# Comparing minibinder variants against a staphylococcal heme oxygenase

The target is heme oxygenase (staphylobilin-producing) 1, a heme-degrading enzyme of Staphylococcus aureus. The site spans a lysine-rich helical stretch, neighboring strands and a loop.

Target sequence: MKFMAENRLTLTKGTAKDIIERFYTRHGIETLEGFDGMFVTQTLEQEDFDEVKILTVWKSKQAFTDWLKSDVFKAAHKHVRSKNEDESSPIINNKVITYDIGYSYMK

Starting minibinder, 93 residues: SEEEADRLLKLLGEALARSMAKESPENAKEFLAAVEKGRKAKDHAGMIDDLVDFFAFHNEKESVKPVLSFIYFVALGDFDFLARALAKALREE

Predicted starting complex, target first:
């Protein structure tokens, strides 16, 4: 395994569960050849905000950038807009961090 | 509104370009051209493609790293999130 991306979300307190549930269906990311896995985590012991990290694992950096250009990525985000006509977004901030994976093992 | 979201996207892109210009005026010009092209064409999918290519080619530069977050902003299209992102960017200037 060669590459991981982290989308780190700072969220309004109490909203992490709703955000995590949006990923239960994966929205087609699992169909991409270069996709190797995903973790959606909530950081423990936060007081004033919720923190969720969407971790995606790829065979290469190119596989990740191919996903960003895919209809899979764009379609997954397109429908969110039509649902939020009268409510504030729970997302206060995001930061995207990328990694070379030096070693991985999953039992 | 769609018009207000577009204005926020324009302003956020300009703030990011100003920060990028401190490291590379050429990169800032290329980045902003991609943003303006997509905005004027009302083509967020095409803007994302151009920005992914820009990121892939230039991401060794520290000032280009936030372009990934900007790509996610364009894809999400969340008005409140864009407004918060802009406010943060302006405070840090």

All structures and binding effects here are computed; none comes from an experiment.

## V52W and N59W

Binder V52, in helix 3, touches target T65, L68 and K69, while loop residue N59 hydrogen-bonds to target K61. What happens when both become tryptophan?

Prediction: Binding is far weaker than for the starting design. No reliable pose emerges, so crowding is only a possible explanation.

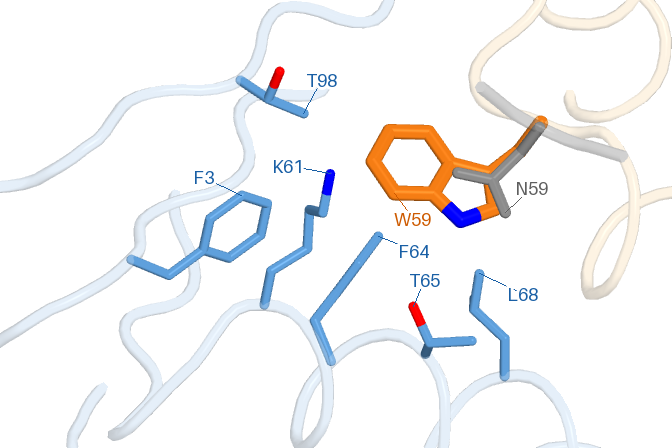
N59W near target K61, F64 and T65, with the old binder overlaid on the new pose (old side chain gray, new orange, target blue). Here and below, any dashes link polar atoms that lie close in one sampled model; the text goes by what most predictions agree on, which may be fewer bonds.

## L68F and Y72W

In helix 4, binder L68 touches target F64 and V96, and binder Y72 meets target N7, L68, F73 and V96. How do larger aromatics fare?

Prediction: A large loss, with no dependable pose. One or both rings may be too bulky for this mostly nonpolar patch.

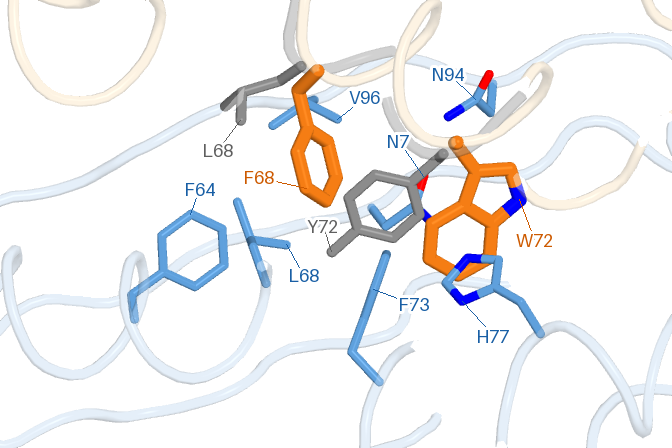
L68F and Y72W among target N7, F64, L68, F73 and V96.

## N59E and I71M

Binder N59 hydrogen-bonds to target K61, and I71 in helix 4 touches target F73. What do glutamate and methionine do?

Prediction: The variant binds far more weakly. E59 forms a salt bridge with target K61, but M71 only grazes target L68, and binder L68 leaves target F64. An exposed charge pair may not repay lost nonpolar contact.

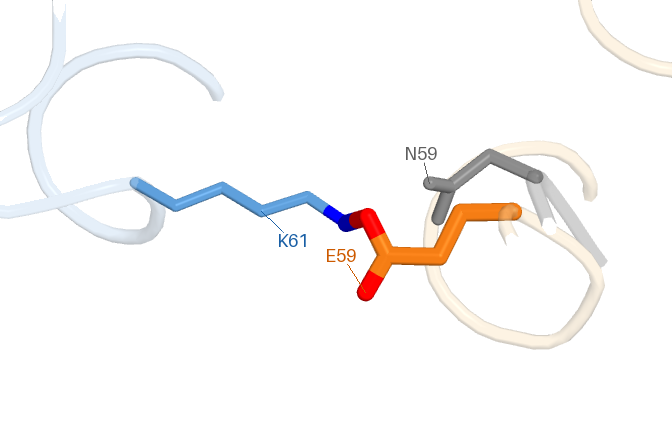
N59E beside target K61.

## A45D and F81L

Binder A45, in helix 3, touches target K74, while F81 in helix 5 covers target I91, N93 and N94. What follows from aspartate and leucine?

Prediction: A large gain, making this the current lead. D45 adds a salt bridge to target K78, L81 retains target I91 and N93, and binder R84 reaches target I92. Acid plausibly suits the lysine-rich surface, though neither replacement is tested alone.

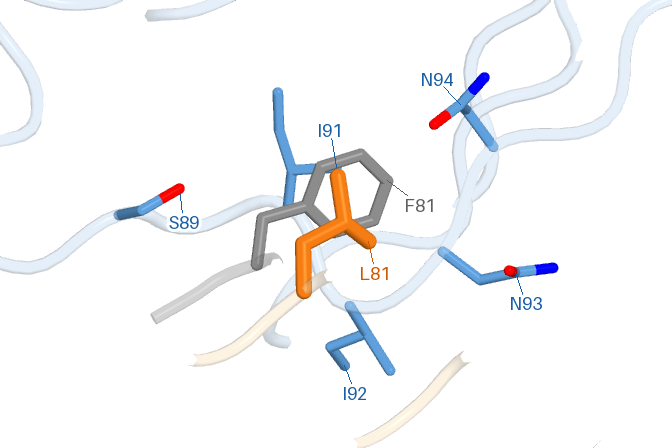
F81L beside target I91, N93 and N94.

## L76S and F79V

Binder L76, in helix 4, rests against target H77 and V80, its backbone bonding to target R81. F79 in helix 5 has no steady partner. Does shrinking both matter?

Prediction: Binding is essentially unchanged, and the current lead stays. S76 keeps only the backbone bond, and V79 brushes target R81. New backbone hydrogen bonds from binder D45 and G77 may offset the lost packing.

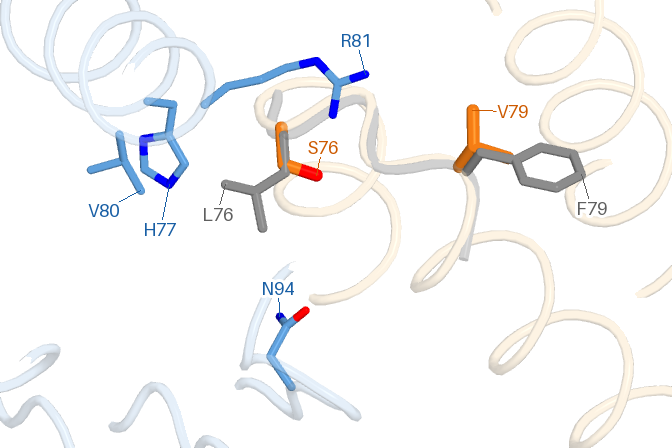
L76S and F79V near target H77, V80 and R81.

## F55W and F79V

Binder F55, in helix 3, only skims target T98. What if it becomes tryptophan while the unengaged binder F79 becomes valine?

Prediction: Binding is slightly stronger, and both replacements join the current lead. W55 lies against target K61, F64, T65 and T98, although binder N59 loses its hydrogen bond. V79 makes no steady contact, so the broader ring is a plausible but unproven cause.

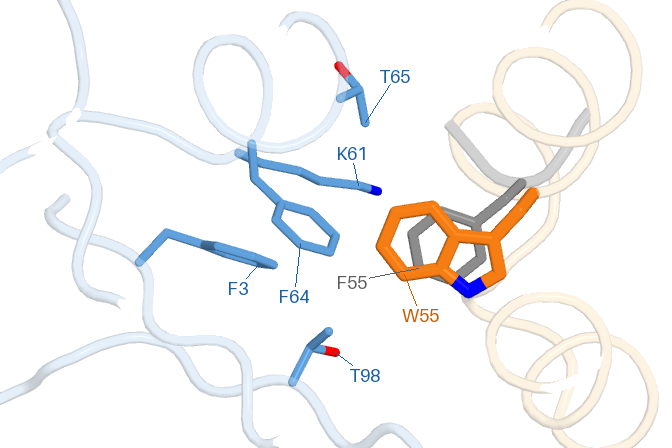
F55W among target K61, F64, T65 and T98.

## W55H and S69W

Binder W55 spans the patch around target F64, and S69 in helix 4 hydrogen-bonds to the backbone of target V96. What if they become histidine and tryptophan?

Prediction: The pair destabilizes the complex. W69 engages target N94 and V96, but H55 has no steady contact, and binder Y72 loses target N7 and L68. Either lapse could contribute.

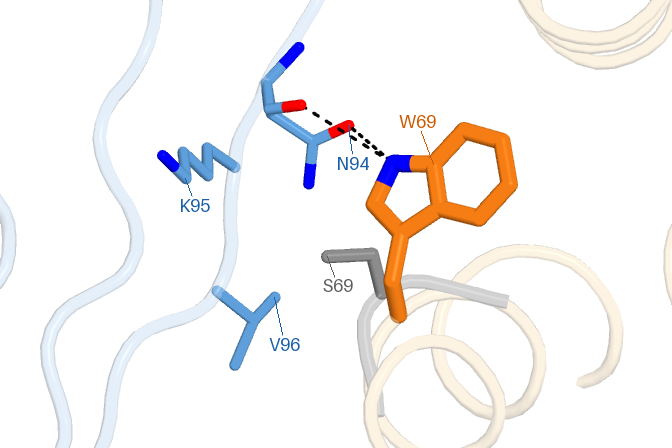
S69W beside target N94, K95 and V96.

## W55Y

Binder W55 touches target K61, F64, T65 and T98. How does tyrosine compare?

Prediction: About the same, so W55 stays. Y55 touches only target K61, while binder N59 regains its bond to that lysine. This may compensate, suggesting that tryptophan's wider reach is dispensable.

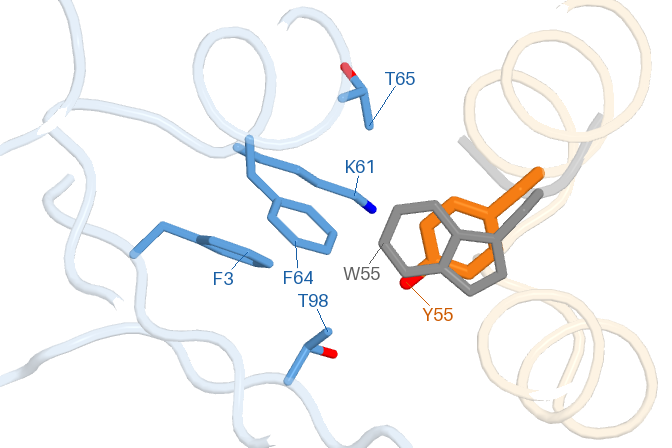
W55Y among target K61, F64, T65 and T98.

## D49Y and V52S

In helix 3, binder D49 touches target K69 and pairs with target K74, while V52 meets target T65, L68 and K69. What do tyrosine and serine change?

Prediction: Binding is weaker. Y49 lacks the salt bridge, and S52 no longer reaches target T65. Losing either charge or nonpolar surface could explain it.

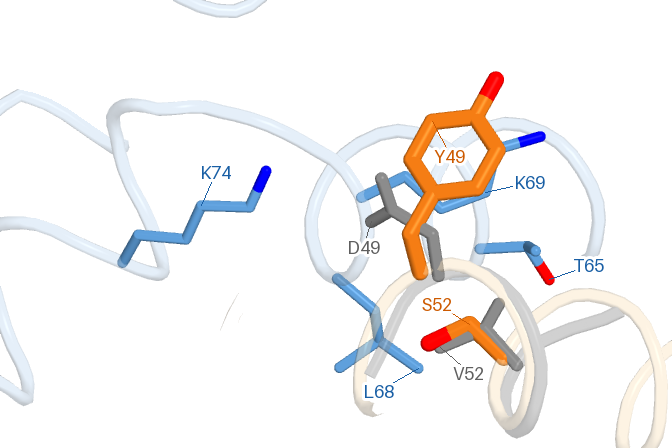
D49Y and V52S near target T65, L68, K69 and K74.

## D53A and L68M

Binder D53, in helix 3, forms a salt bridge with target K69, and binder L68 meets target F64 and V96. How do alanine and methionine fare?

Prediction: A loss. A53 has no steady partner, whereas M68 keeps both contacts and adds target L68. The missing bridge seems the likelier cause, though methionine may share the blame.

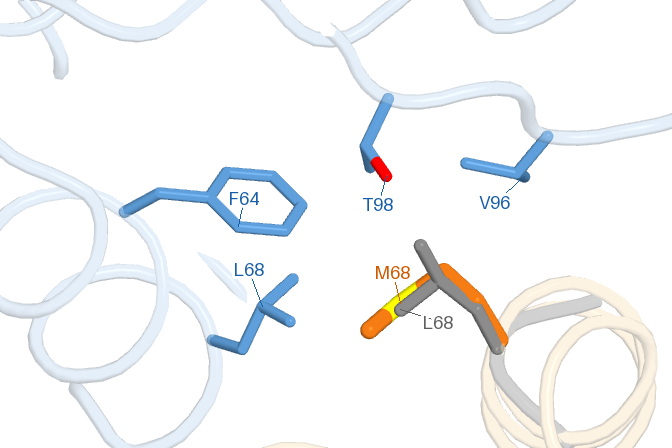
Binder L68M near target F64, L68 and V96.

## S69N and A75S

In helix 4, binder S69 bonds to the backbone of target V96, and A75 touches target F73 and H77. What do asparagine and serine bring?

Prediction: No appreciable change, and neither is kept. N69 adds a hydrogen bond to target N94, and S75 bonds to target F73 and H77. Such bonds may merely replace those made with water.

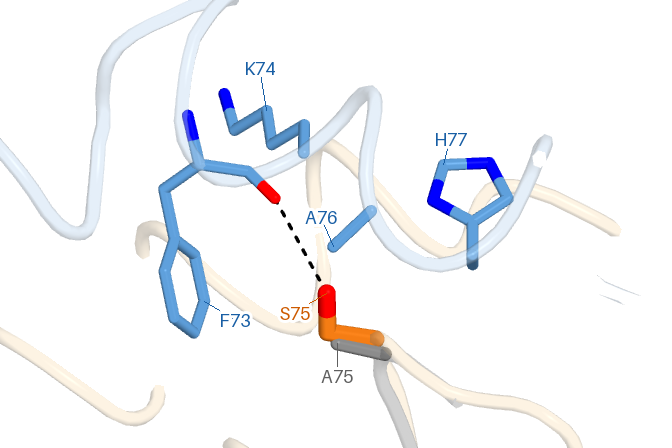
A75S beside target F73 and H77.

## I48F and V52W

In helix 3, binder I48 leans on target K74, and V52 on target T65, L68 and K69. What happens with aromatics at both?

Prediction: The complex is greatly destabilized, with no trustworthy pose. Both variants containing V52W behave this way, hinting at limited room, though neither isolates it.

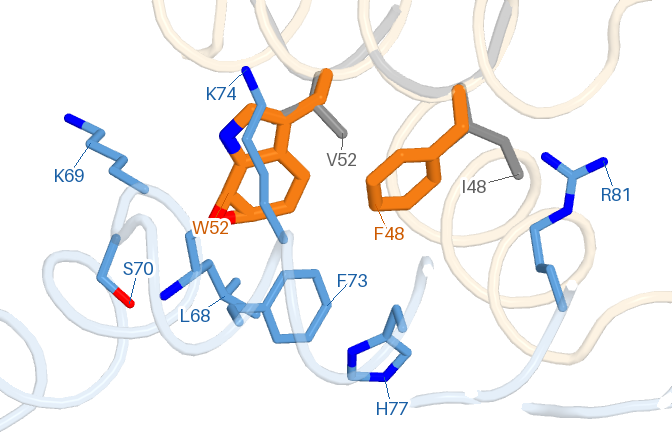
I48F and V52W near target L68, K69 and K74, with the old binder overlaid on the new pose.

## F73M

Binder F73, in helix 4, touches target N94. How does methionine compare?

Prediction: The variant binds more tightly and becomes the current lead. M73 still touches target N94, which gains a hydrogen bond from the backbone of binder S69, while binder D80 engages target S89. A flexible side chain may let these neighbors settle closer.

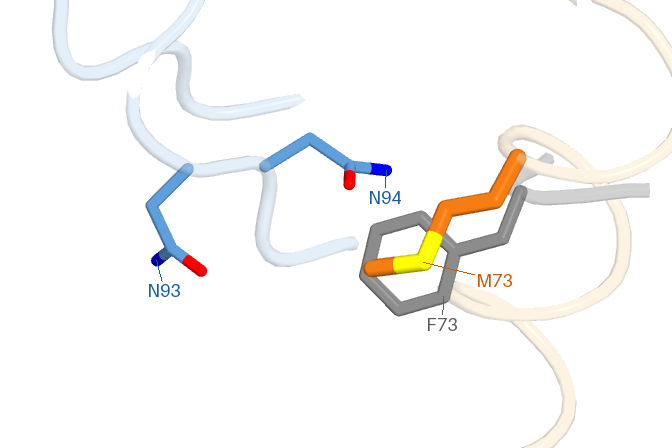
Binder F73M beside target N93 and N94.

## S69D

Binder S69 now hydrogen-bonds to target N94 and V96. Does a negative charge matter here?

Prediction: Binding holds level, and serine stays. D69 keeps both bonds and touches target K95 without forming a salt bridge, which may be why the charge adds little.

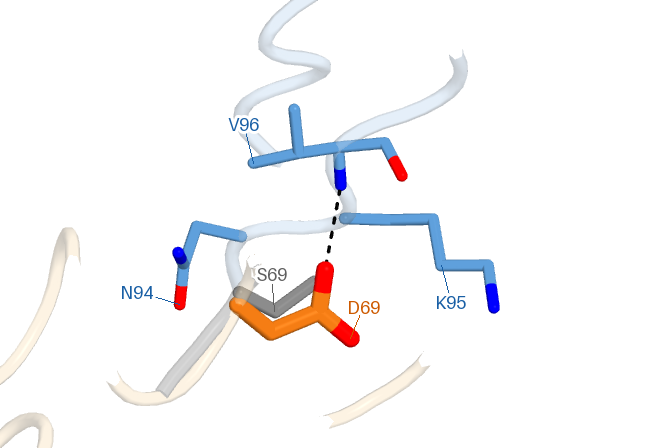
S69D beside target N94, K95 and V96.

## V52H and A56M

In helix 3, binder V52 meets target T65, L68 and K69, while A56 grazes target K61 and T65. What do histidine and methionine do?

Prediction: A large loss. H52 bonds to the backbone of target L68, and M56 touches target T65. However, binder D45 trades target K78 for R81, and binder I48 leaves target K74, suggesting that added bulk displaces the helix.

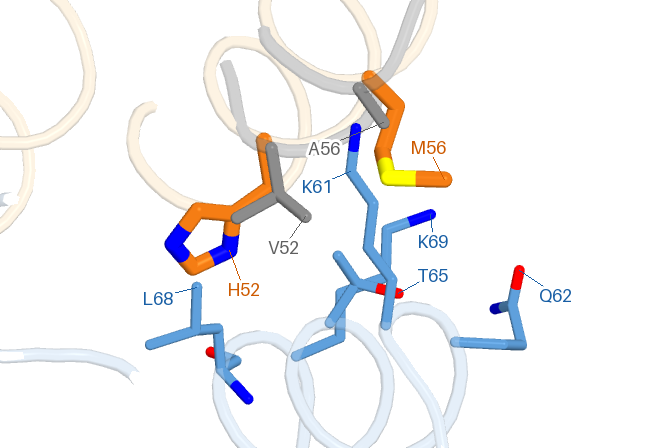
V52H and A56M near target K61, T65, L68 and K69.

## D49Q and L76E

Binder D49 touches target K69 and pairs with target K74, while binder L76 rests on target H77 and V80. What if the first loses its charge and the second gains one?

Prediction: Little difference, so the current lead stands. Q49 bonds to the backbone of target K69, E76 forms a salt bridge with target R22, and binder D45 switches its bridge from target K78 to K74. These exchanges may balance out.

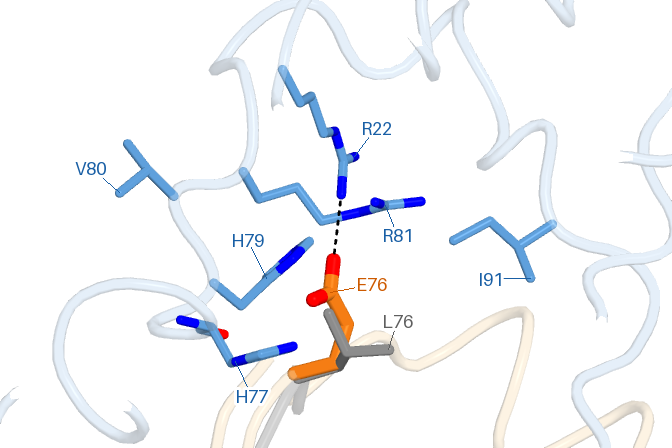
L76E near target R22, H77, H79 and V80.

## The design with A45D, F55W, F73M, F79V and F81L

The best design overall carries these replacements and is predicted to bind far more tightly than the start, with a confidently modelled interface.

Final sequence: SEEEADRLLKLLGEALARSMAKESPENAKEFLAAVEKGRKAKDHDGMIDDLVDFWAFHNEKESVKPVLSFIYMVALGDVDLLARALAKALREE

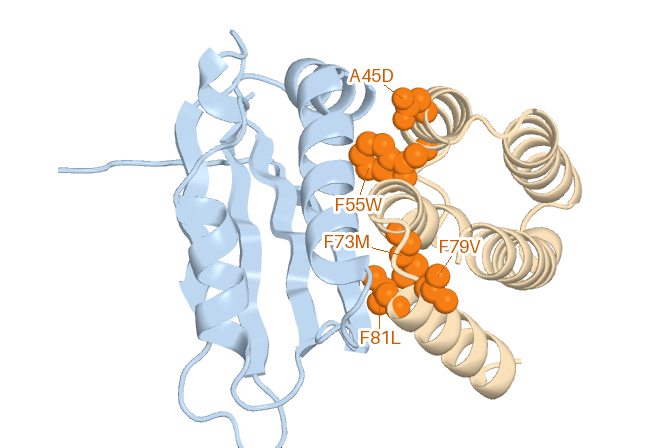
The final complex, with the target pale blue, the binder pale orange and the replaced side chains as orange spheres.

## What this target wants from a binder

Along binder helix 3, the predictions favor acids at 45, 49 and 53, facing target K78, K74 and K69. Variants that remove an acid fare worse, except where new salt bridges form elsewhere. Position 52 appears to suit compact, nonpolar valine, and 55 accepts tryptophan or tyrosine.

In binder helix 4, L68 and Y72 cover the nonpolar patch around target F64, F73 and V96, and methionine is favored over phenylalanine at binder position 73. Positions 69, 75 and 76 tolerate polar replacements without a predicted gain. Binder D78, D80 and R84 hydrogen-bond to the target loop at S89, while binder L81 rests on target I91 and N93.

The predictions argue against bulk at binder position 52, enlarging 68 and 72 together, and combining N59E with I71M. These warnings come from paired replacements, so the share of each position remains uncertain.